# Swapping side chains on a nanobody against a high-potential iron-sulfur protein

The target is the high-potential iron-sulfur protein from Betaproteobacteria: MTSRREFIQIVPLAGAALFTGRSAMAAPVDEKDPQAVALGYVADAAKADKAKYKQFVAGSHCGNCALFQGKPTDATGNCPLFAGKQVNNKGWCSAWAKKA

The starting nanobody, numbered sequentially like the target: QVQLVESGGGLVQAGGSLRLSCAASGSTLRLIPEGWYRQAPGKQRELVAVISADGDTGYADSVEGRSTISSDNAKNTVYLQLSSLKPEDTAVYYCNAMYLDLSRGGTLYSYWGQGTQVTVSS

Here is the predicted structure of the unmutated complex.
């Protein structure tokens, strides 16, 4: 108990052998994913297609987007436009919105 | 309030084609992506195709080359043309649209239709 009784996070390892998908970490968004292609998602905002996306705002990226569900310092986080996957904090897509 | 209504499903033989329609009604909204999803019995809902407000499209590998998503802005309708249908394409097909309201600091709204059944017989 090890380690200590505070406990309860523990997840005991007993059924632990079925850790497939054990991590809470969802897979990262692939730039080839259909949703990413349709929204112009890039893992690095410097690579955004600014000629195509005239709405691009200098300095915008997922980490300062209203939809980013991580801490501003997290390298990746959830975004509801890419359900089940993680966007890169430094990434960008055409649906970017300034955080209020 | 946006409402989405799917139509065009039905029973079709393998190798056949169907055109699904998703008509949107409600206030004037800026819809960021519109997409088609499907759910077969016992399976999770999966993305089929998506079209952005800019007209860019994306397709799941399972339907690439056999499907075309398009929009008719005058009719506020998004279409999914399915061809070379296979029994594996049997599912309820749902359309989805998302609206990002910039006037409220980026509030995201998500809308789903009721679904339309596609059944492909072998």
């Amino acid at each position: 108990m090890t380690s200590r009784r505070e406990f309860i996070q523990i997840v005991p390892l007993a059924g632990a052998a079925l850790f497939t998908g054990r991590s809470a970490m969802a897979a990262p968004v692939d730039e080839k994913d259909p949703q990413a292609v349709a929204l112009g998602y890039v893992a690095d905002a410097a690579k955004a297609d600014k000629a195509k996306y005239k709405q691009f705002v200098a300095g915008s990226h997922c980490g300062n987007c209203a939809l980013f569900q991580g801490k501003p310092t997290d390298a990746t986080g959830n975004c509801p436009l890419f359900a089940g996957k993680q966007v890169n904090n430094k990434g960008w897509c055409s649906a970017w919105a300034k955080k209020a | 309030q946006v409402q989405l209504v799917e139509s065009g499903g039905g029973l079709v033989q393998a190798g056949g084609s169907l055109r699904l329609s998703c008509a949107a009604s409600g206030s004037t909204l800026r819809l960021i992506p519109e997409g088609w999803y499907r759910q077969a019995p016992g399976k999770q809902r999966e993305l089929v195709a998506v079209i952005s407000a800019d007209g860019d499209t994306g397709y799941a590998d399972s339907v690439e080359g056999r499907s075309t998503i398009s929009s008719d802005n005058a009719k506020n309708t998004v279409y999914l043309q399915l061809s070379s249908l296979k029994p594996e394409d049997t599912a309820v097909y749902y359309c989805n649209a998302m609206y990002l309201d910039l006037s409220r600091g980026g509030t995201l709204y998500s809308y789903w239709g009721q679904g339309t059944q596609v059944t492909v017989s072998s």

All structures and effects described here come from computation, and none from experiment.

## 1. L100Q

L100, in the binder's CDR3, rests against the target's L67. What happens if glutamine takes its place?

The swap is predicted to be very harmful, so the starting design remains the parent, the best design so far on which each variant is built. The variant finds no reliable binding position. Glutamine is close to leucine in size, but its polar amide is probably a poor partner for a hydrophobic side chain.

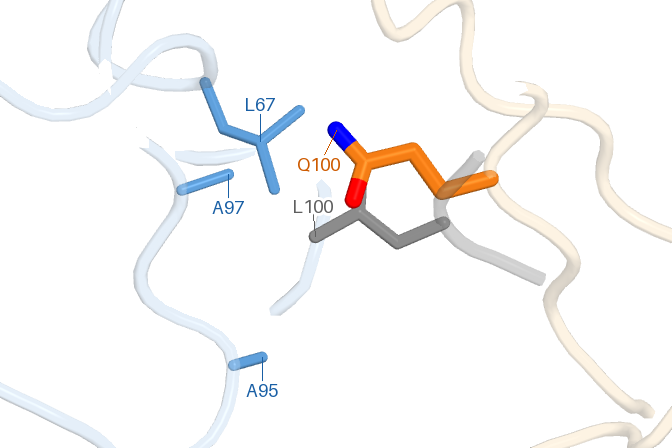
L100Q overlaid on the parent's pose near target L67, A95 and A97, with the old side chain gray, the new one orange and target residues blue. Throughout, dashed lines are the polar contacts of just the one model drawn; a bond that most other predictions lack is treated as absent in the text.

## 2. G58S

The binder's G58, in CDR2, only grazes P34 and A38 in a helical stretch of the target. Is there room for a serine?

Even this small addition is predicted to be severely harmful, and the parent stands. No dependable pose emerges. Glycine may let the helix approach more closely than any side chain would, or allow a backbone shape that other residues resist.

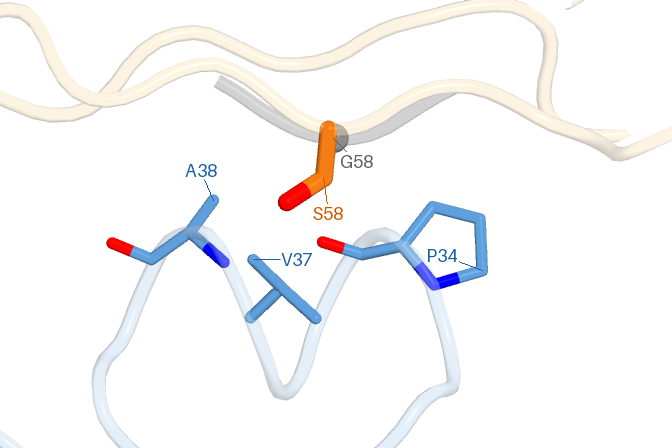
G58S overlaid on the parent's pose beside target P34, V37 and A38.

## 3. L100Y

Return to the binder's L100 and its contact with target L67. How does tyrosine fare there?

It is predicted to be harmless, with no real gain, so leucine stays. Y100 keeps the contact with L67 and also reaches target A66 and A97. Both tyrosine and glutamine have polar tips, but tyrosine offers a broad nonpolar ring, which suggests that hydrophobic surface is what this position needs.

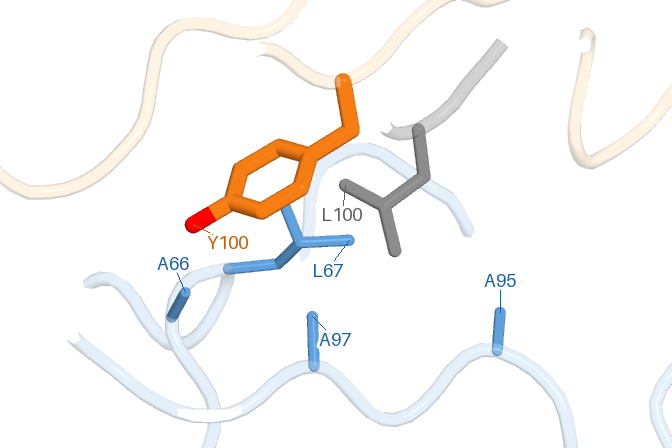
L100Y among target A66, L67, A95 and A97.

## 4. I32R, D56P and G105L

In the binder, I32 in CDR1 and G105 in CDR3 make no lasting contact with the target. D56 in CDR2 lies against target A38, forms a salt bridge with K52 and hydrogen-bonds to Y53. What follows from swapping all three?

The combination is predicted to be harmful and is dropped. The variant's placement on the target becomes uncertain. Proline removes the aspartate's polar bonds and constrains the backbone, but either of the other swaps could be responsible too.

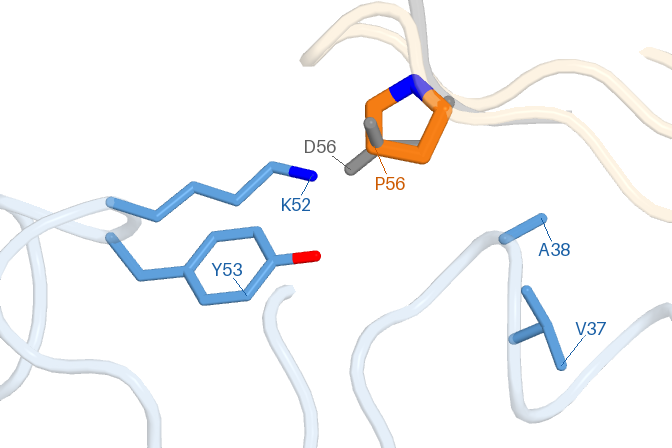
D56P overlaid on the parent's pose near target V37, A38, K52 and Y53.

## 5. D56G, G105R and S110D

This variant also replaces the binder's D56, which meets target A38, K52 and Y53, along with G105 and S110, CDR3 residues with no persistent target contact. Where does this combination lead?

Together the swaps are predicted to be helpful, and all three pass into the new parent. The pose shifts. G56 only brushes A38 and K52, while R105 has no regular partner. D110 forms a hydrogen bond, backbone to backbone, with target S3 and lies against R5. An acidic residue may suit that arginine-bearing end of the target, but no single swap can be credited.

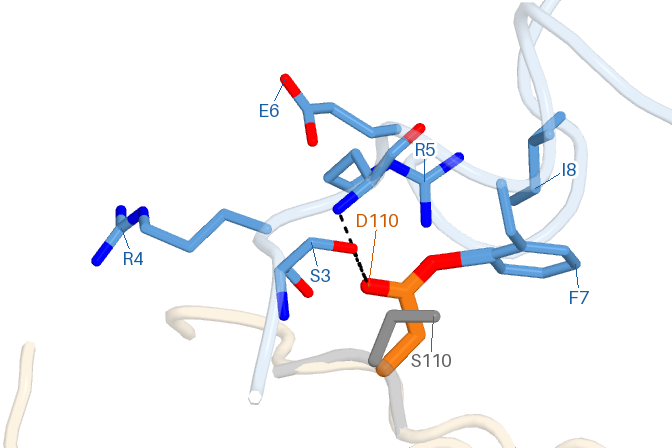
S110D near target S3, R4, R5 and E6, with the old binder overlaid on the new pose.

## 6. G106A

The binder's G106, in CDR3, skims target A66 and L67. What does one added methyl group do?

The swap is predicted to be helpful, and A106 is carried forward. The pose moves again, leaving the alanine in light contact with A66. So faint a contact hardly explains the gain. Alanine allows fewer backbone shapes than glycine and may steady the loop.

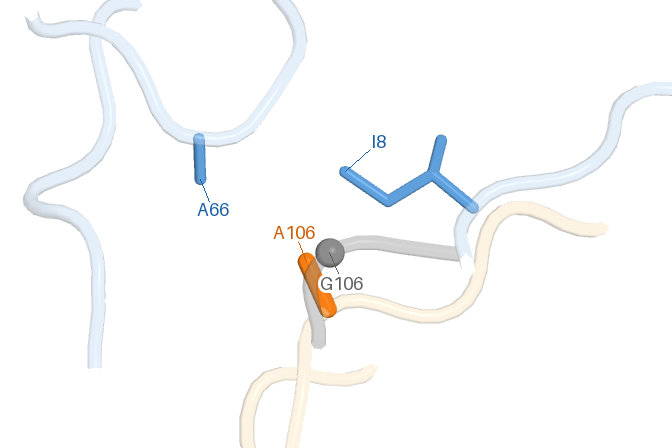
G106A near target I8 and A66, with the old binder overlaid on the new pose.

## 7. G56L

The binder's G56 sits at the fringe of target A38 and K52. How does a leucine do in that space?

Leucine is predicted to be strongly harmful, and glycine stays. The complex has no trustworthy arrangement. Since both aspartate and glycine have been accommodated here, a bulky nonpolar group may fit poorly beside the charged lysine, or may disfavor the turn of CDR2.

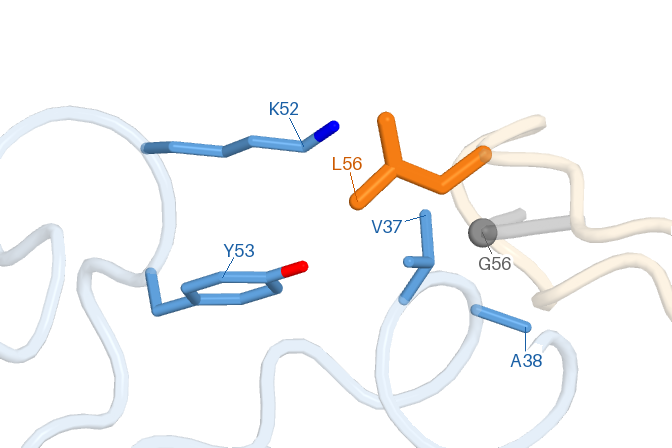
G56L beside target V37, A38, K52 and Y53.

## 8. T57I

Next door in CDR2, the binder's T57 lightly touches target V37 and A38. Does it matter if its hydroxyl gives way to hydrocarbon?

The prediction is that the swap is harmless but no improvement, so the parent is unchanged. The pose shifts, yet I57 makes the same glancing contacts. This side chain probably lies too far toward the edge for extra hydrophobic surface to count.

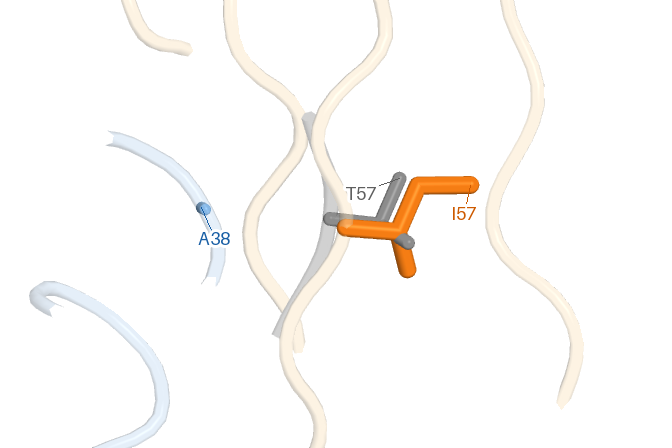
T57I next to target A38.

## 9. M98E

The binder's M98, at the base of CDR3, leans on target L81. Can glutamate do the same job?

This swap is predicted to be highly harmful and is discarded. The variant cannot be placed with confidence. Holding a carboxylate against leucine would strip away water without supplying a polar partner, which is the likely cost.

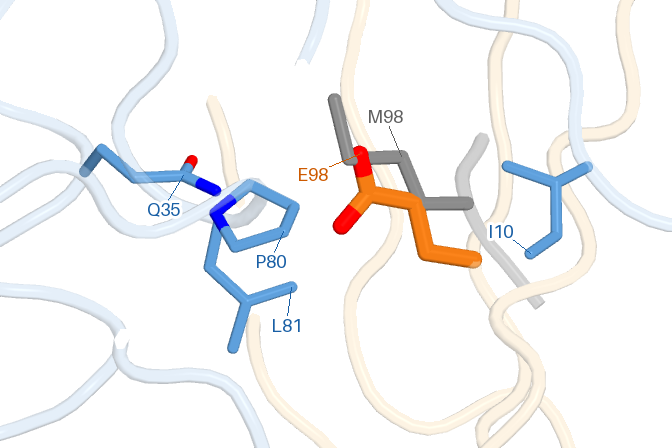
M98E near target I10, Q35, P80 and L81.

## 10. G58S

The parent has changed since serine was tried at binder position 58, although G58 still just brushes target P34 and A38. Does the new background alter the answer?

Once more serine is predicted to be very harmful, and G58 is kept. Again there is no convincing pose. The same result in two backgrounds points to a local need for glycine.

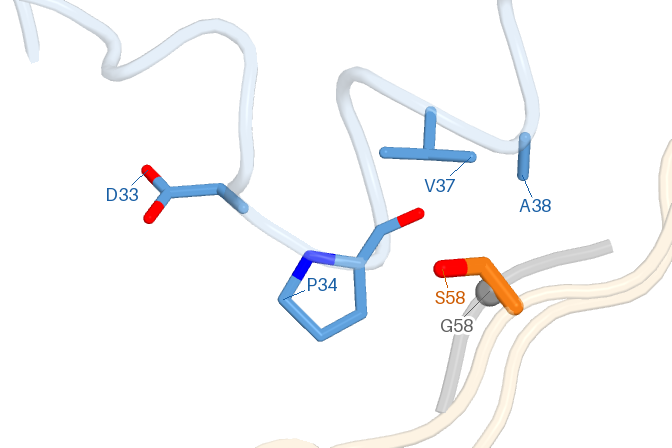
G58S beside target D33, P34, V37 and A38.

## 11. S52L, L100I and Y109K

The binder's S52, in CDR2, hydrogen-bonds to the backbone of target A38. In CDR3, L100 meets target L67, while Y109 has no consistent contact. What comes of changing them together?

The set is predicted to be severely harmful and goes no further. No binding position is well defined. Leucine cannot replace serine's side-chain hydrogen bond, isoleucine branches closer to the backbone than leucine, and lysine adds a charge. Any of these might contribute.

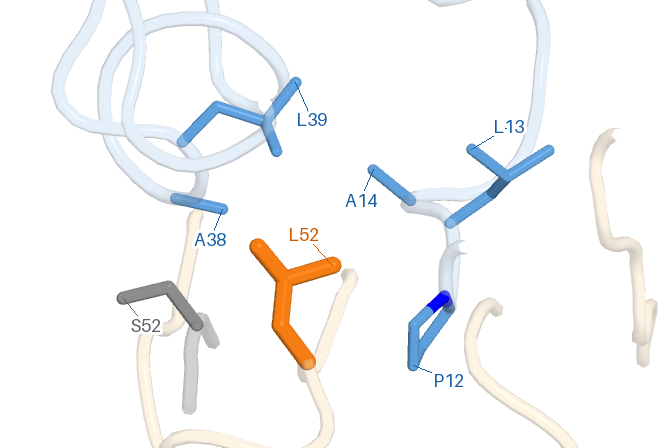
S52L near target A38 and L39, with P12, L13 and A14 also drawn.

## 12. G58D

Consider the binder's G58 again, with its light touch on target P34 and A38. Does aspartate behave differently from serine?

Aspartate too is predicted to be very harmful, leaving the parent as it is. The pose is unreliable. Its charge, close to target D33, could add to the trouble, but neutral serine also fares badly, so the simpler explanation is the loss of glycine.

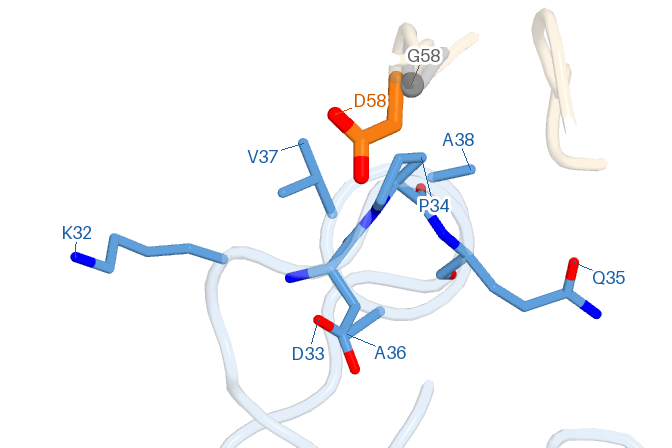
G58D overlaid on the parent's pose alongside target residues K32 to A38.

## 13. I32A

In the current parent, the binder's I32 in CDR1 has come to rest on target L81. What happens when it is trimmed to alanine?

Trimming is predicted to be harmless, though without benefit, and I32 stays. The pose shifts and A32 has no lasting contact. The isoleucine's contact seems dispensable, perhaps because other binder residues, such as L108, also cover L81.

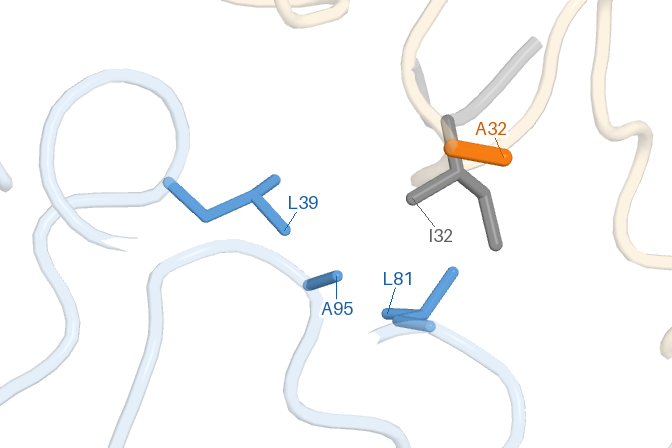
I32A near target L39, L81 and A95.

## 14. P33I

The binder's P33, in CDR1, lay against target L39 at the start and now lies against L81. What does isoleucine make of this spot?

It is predicted to be very helpful, and this variant becomes the parent. I33 settles against Q35 and L39 on the target's helix, while the binder's V50 loses its close contact with A38. Isoleucine reaches farther than proline's ring and probably fits the helix surface better. Releasing proline's backbone constraint may also contribute.

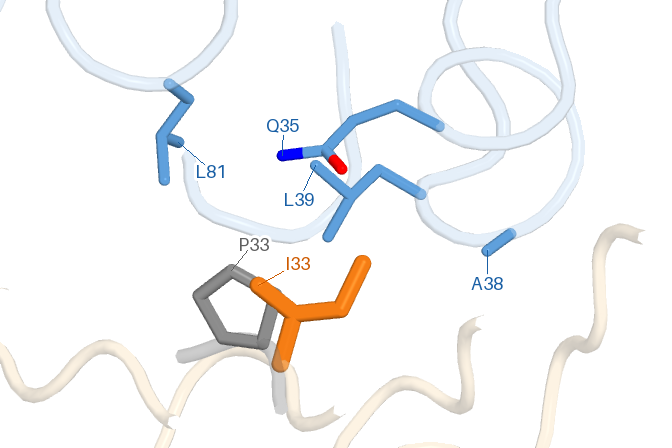
P33I among target Q35, A38, L39 and L81.

## 15. I33Y, V50I and L108A

The binder's I33 contacts target Q35 and L39, V50 in CDR2 skims P34, Q35 and A38, and L108 in CDR3 covers P80 and L81. What if the first two grow while the third shrinks?

The trade is predicted to be harmful, so it is not kept. Y33 hydrogen-bonds to Q35 and contacts Q35, L39 and L81, and I50 presses more firmly on the helix. A108 holds P80 but loses L81. Elsewhere, the binder's M98 gains contact with L81 and its D54 loses contact with target Y53.

New contacts, then, do not guarantee a better design. The lost leucine or crowding at the helix could be responsible, and this variant cannot separate them.

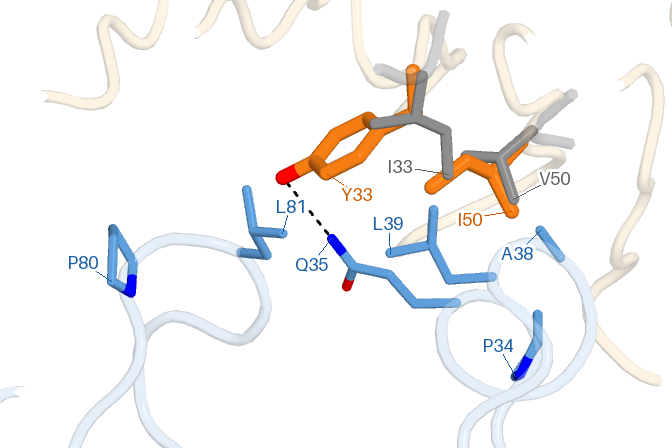
I33Y and V50I near target P34, Q35, A38, L39, P80 and L81.

## 16. G58L, R104L and L108T

The binder's G58 grazes target P34 and A38, R104 in CDR3 just reaches A100, and L108 lies across P80 and L81. How do two new leucines and a threonine fare?

They are predicted to be highly harmful as a group, and the parent holds. The variant has no credible docked position. Given the single swaps at position 58, losing glycine could be enough, though a smaller, more polar residue at 108 may add to it.

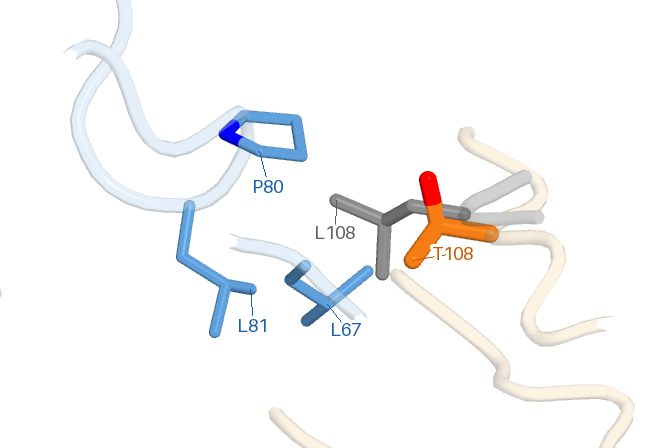
L108T overlaid on the parent's pose near target L67, P80 and L81.

## 17. I32V, S52Q and G58R

The binder's I32 now contacts target L81 and A95, S52 bonds to the backbone of A38, and G58 skirts P34 and A38. What is the effect of shortening the first and lengthening the others?

The predicted effect is severely harmful, and none of the swaps is retained. The binding position is again unresolved. Valine is an unlikely cause, since even alanine was tolerated at 32 in an earlier parent. Suspicion falls on the two long side chains beside the helix, especially the one replacing G58.

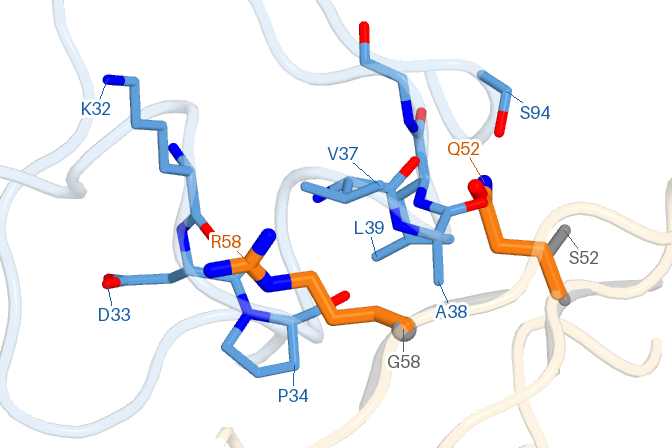
S52Q and G58R overlaid on the parent's pose near target P34, V37, A38 and L39.

## 18. Y59Q

The binder's Y59, in CDR2, makes only glancing contact with target P34. Does its aromatic ring matter?

Glutamine is predicted to be harmless here, with nothing gained, so tyrosine remains. Q59 touches P34 just as lightly. Like position 57, this neighbor of G58 appears to contribute little through its side chain.

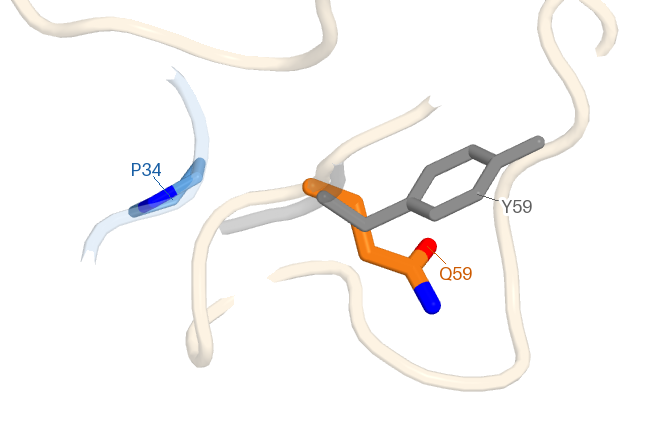
Y59Q next to target P34.

## 19. G56D

The binder's G56 still only brushes target A38 and K52. What happens if the original aspartate returns?

The reversal is predicted to be harmless but no better, and glycine is kept. D56 regains its contact with A38, its salt bridge with K52 and its hydrogen bond to Y53. Meanwhile the binder's D54 loses its contact with target Y53 and its hydrogen bond to S94. The gains and losses may cancel, and an exposed salt bridge often adds little because water competes for both partners.

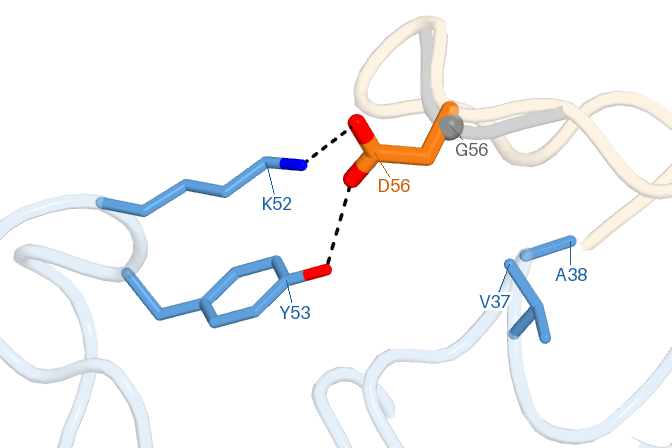
G56D near target V37, A38, K52 and Y53, with the old binder overlaid on the new pose.

## What this target wants from a binder

The best design is variant 14, which carries P33I, D56G, G105R, G106A and S110D. It is predicted to be a large improvement on the start, with a confidently modelled interface.

Its sequence is: QVQLVESGGGLVQAGGSLRLSCAASGSTLRLIIEGWYRQAPGKQRELVAVISADGGTGYADSVEGRSTISSDNAKNTVYLQLSSLKPEDTAVYYCNAMYLDLSRRATLYDYWGQGTQVTVSS

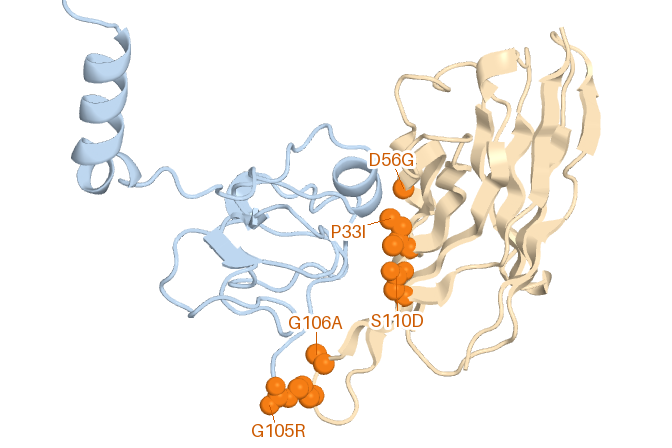
The whole final complex, with the target pale blue, the binder pale orange and the side chains that differ from the start as orange spheres.

The predictions favor hydrophobic side chains against two regions of the target. On the helix, the binder's I33 meets Q35 and L39, and its framework residue L47 meets P34. On the target's loops, the binder's L100 meets L67, L102 meets A97, A106 meets A66, and L108 covers P80 and L81. Isoleucine at 33 and alanine at 106 each help as single swaps. Position 100 accepts leucine or tyrosine, and methionine is much preferred to glutamate at 98.

Polar contacts complete the modelled interface. The binder's S52 bonds to the backbone of target A38, and R30 to the backbone of S94. Its D54 rests on Y53 and bonds to S94. The contacts that D110 first made with the target's N-terminal end are not among those of the final model.

Above all, the predictions favor keeping glycine at binder position 58, since every variant that replaces it fares far worse. They also argue against glutamine at 100 and leucine at 56, where glycine or aspartate serves. Keeping S52 and L108 is prudent, although both were changed only alongside other swaps. Positions 32, 57 and 59 each tolerate a substitution, but none of those brings a predicted gain.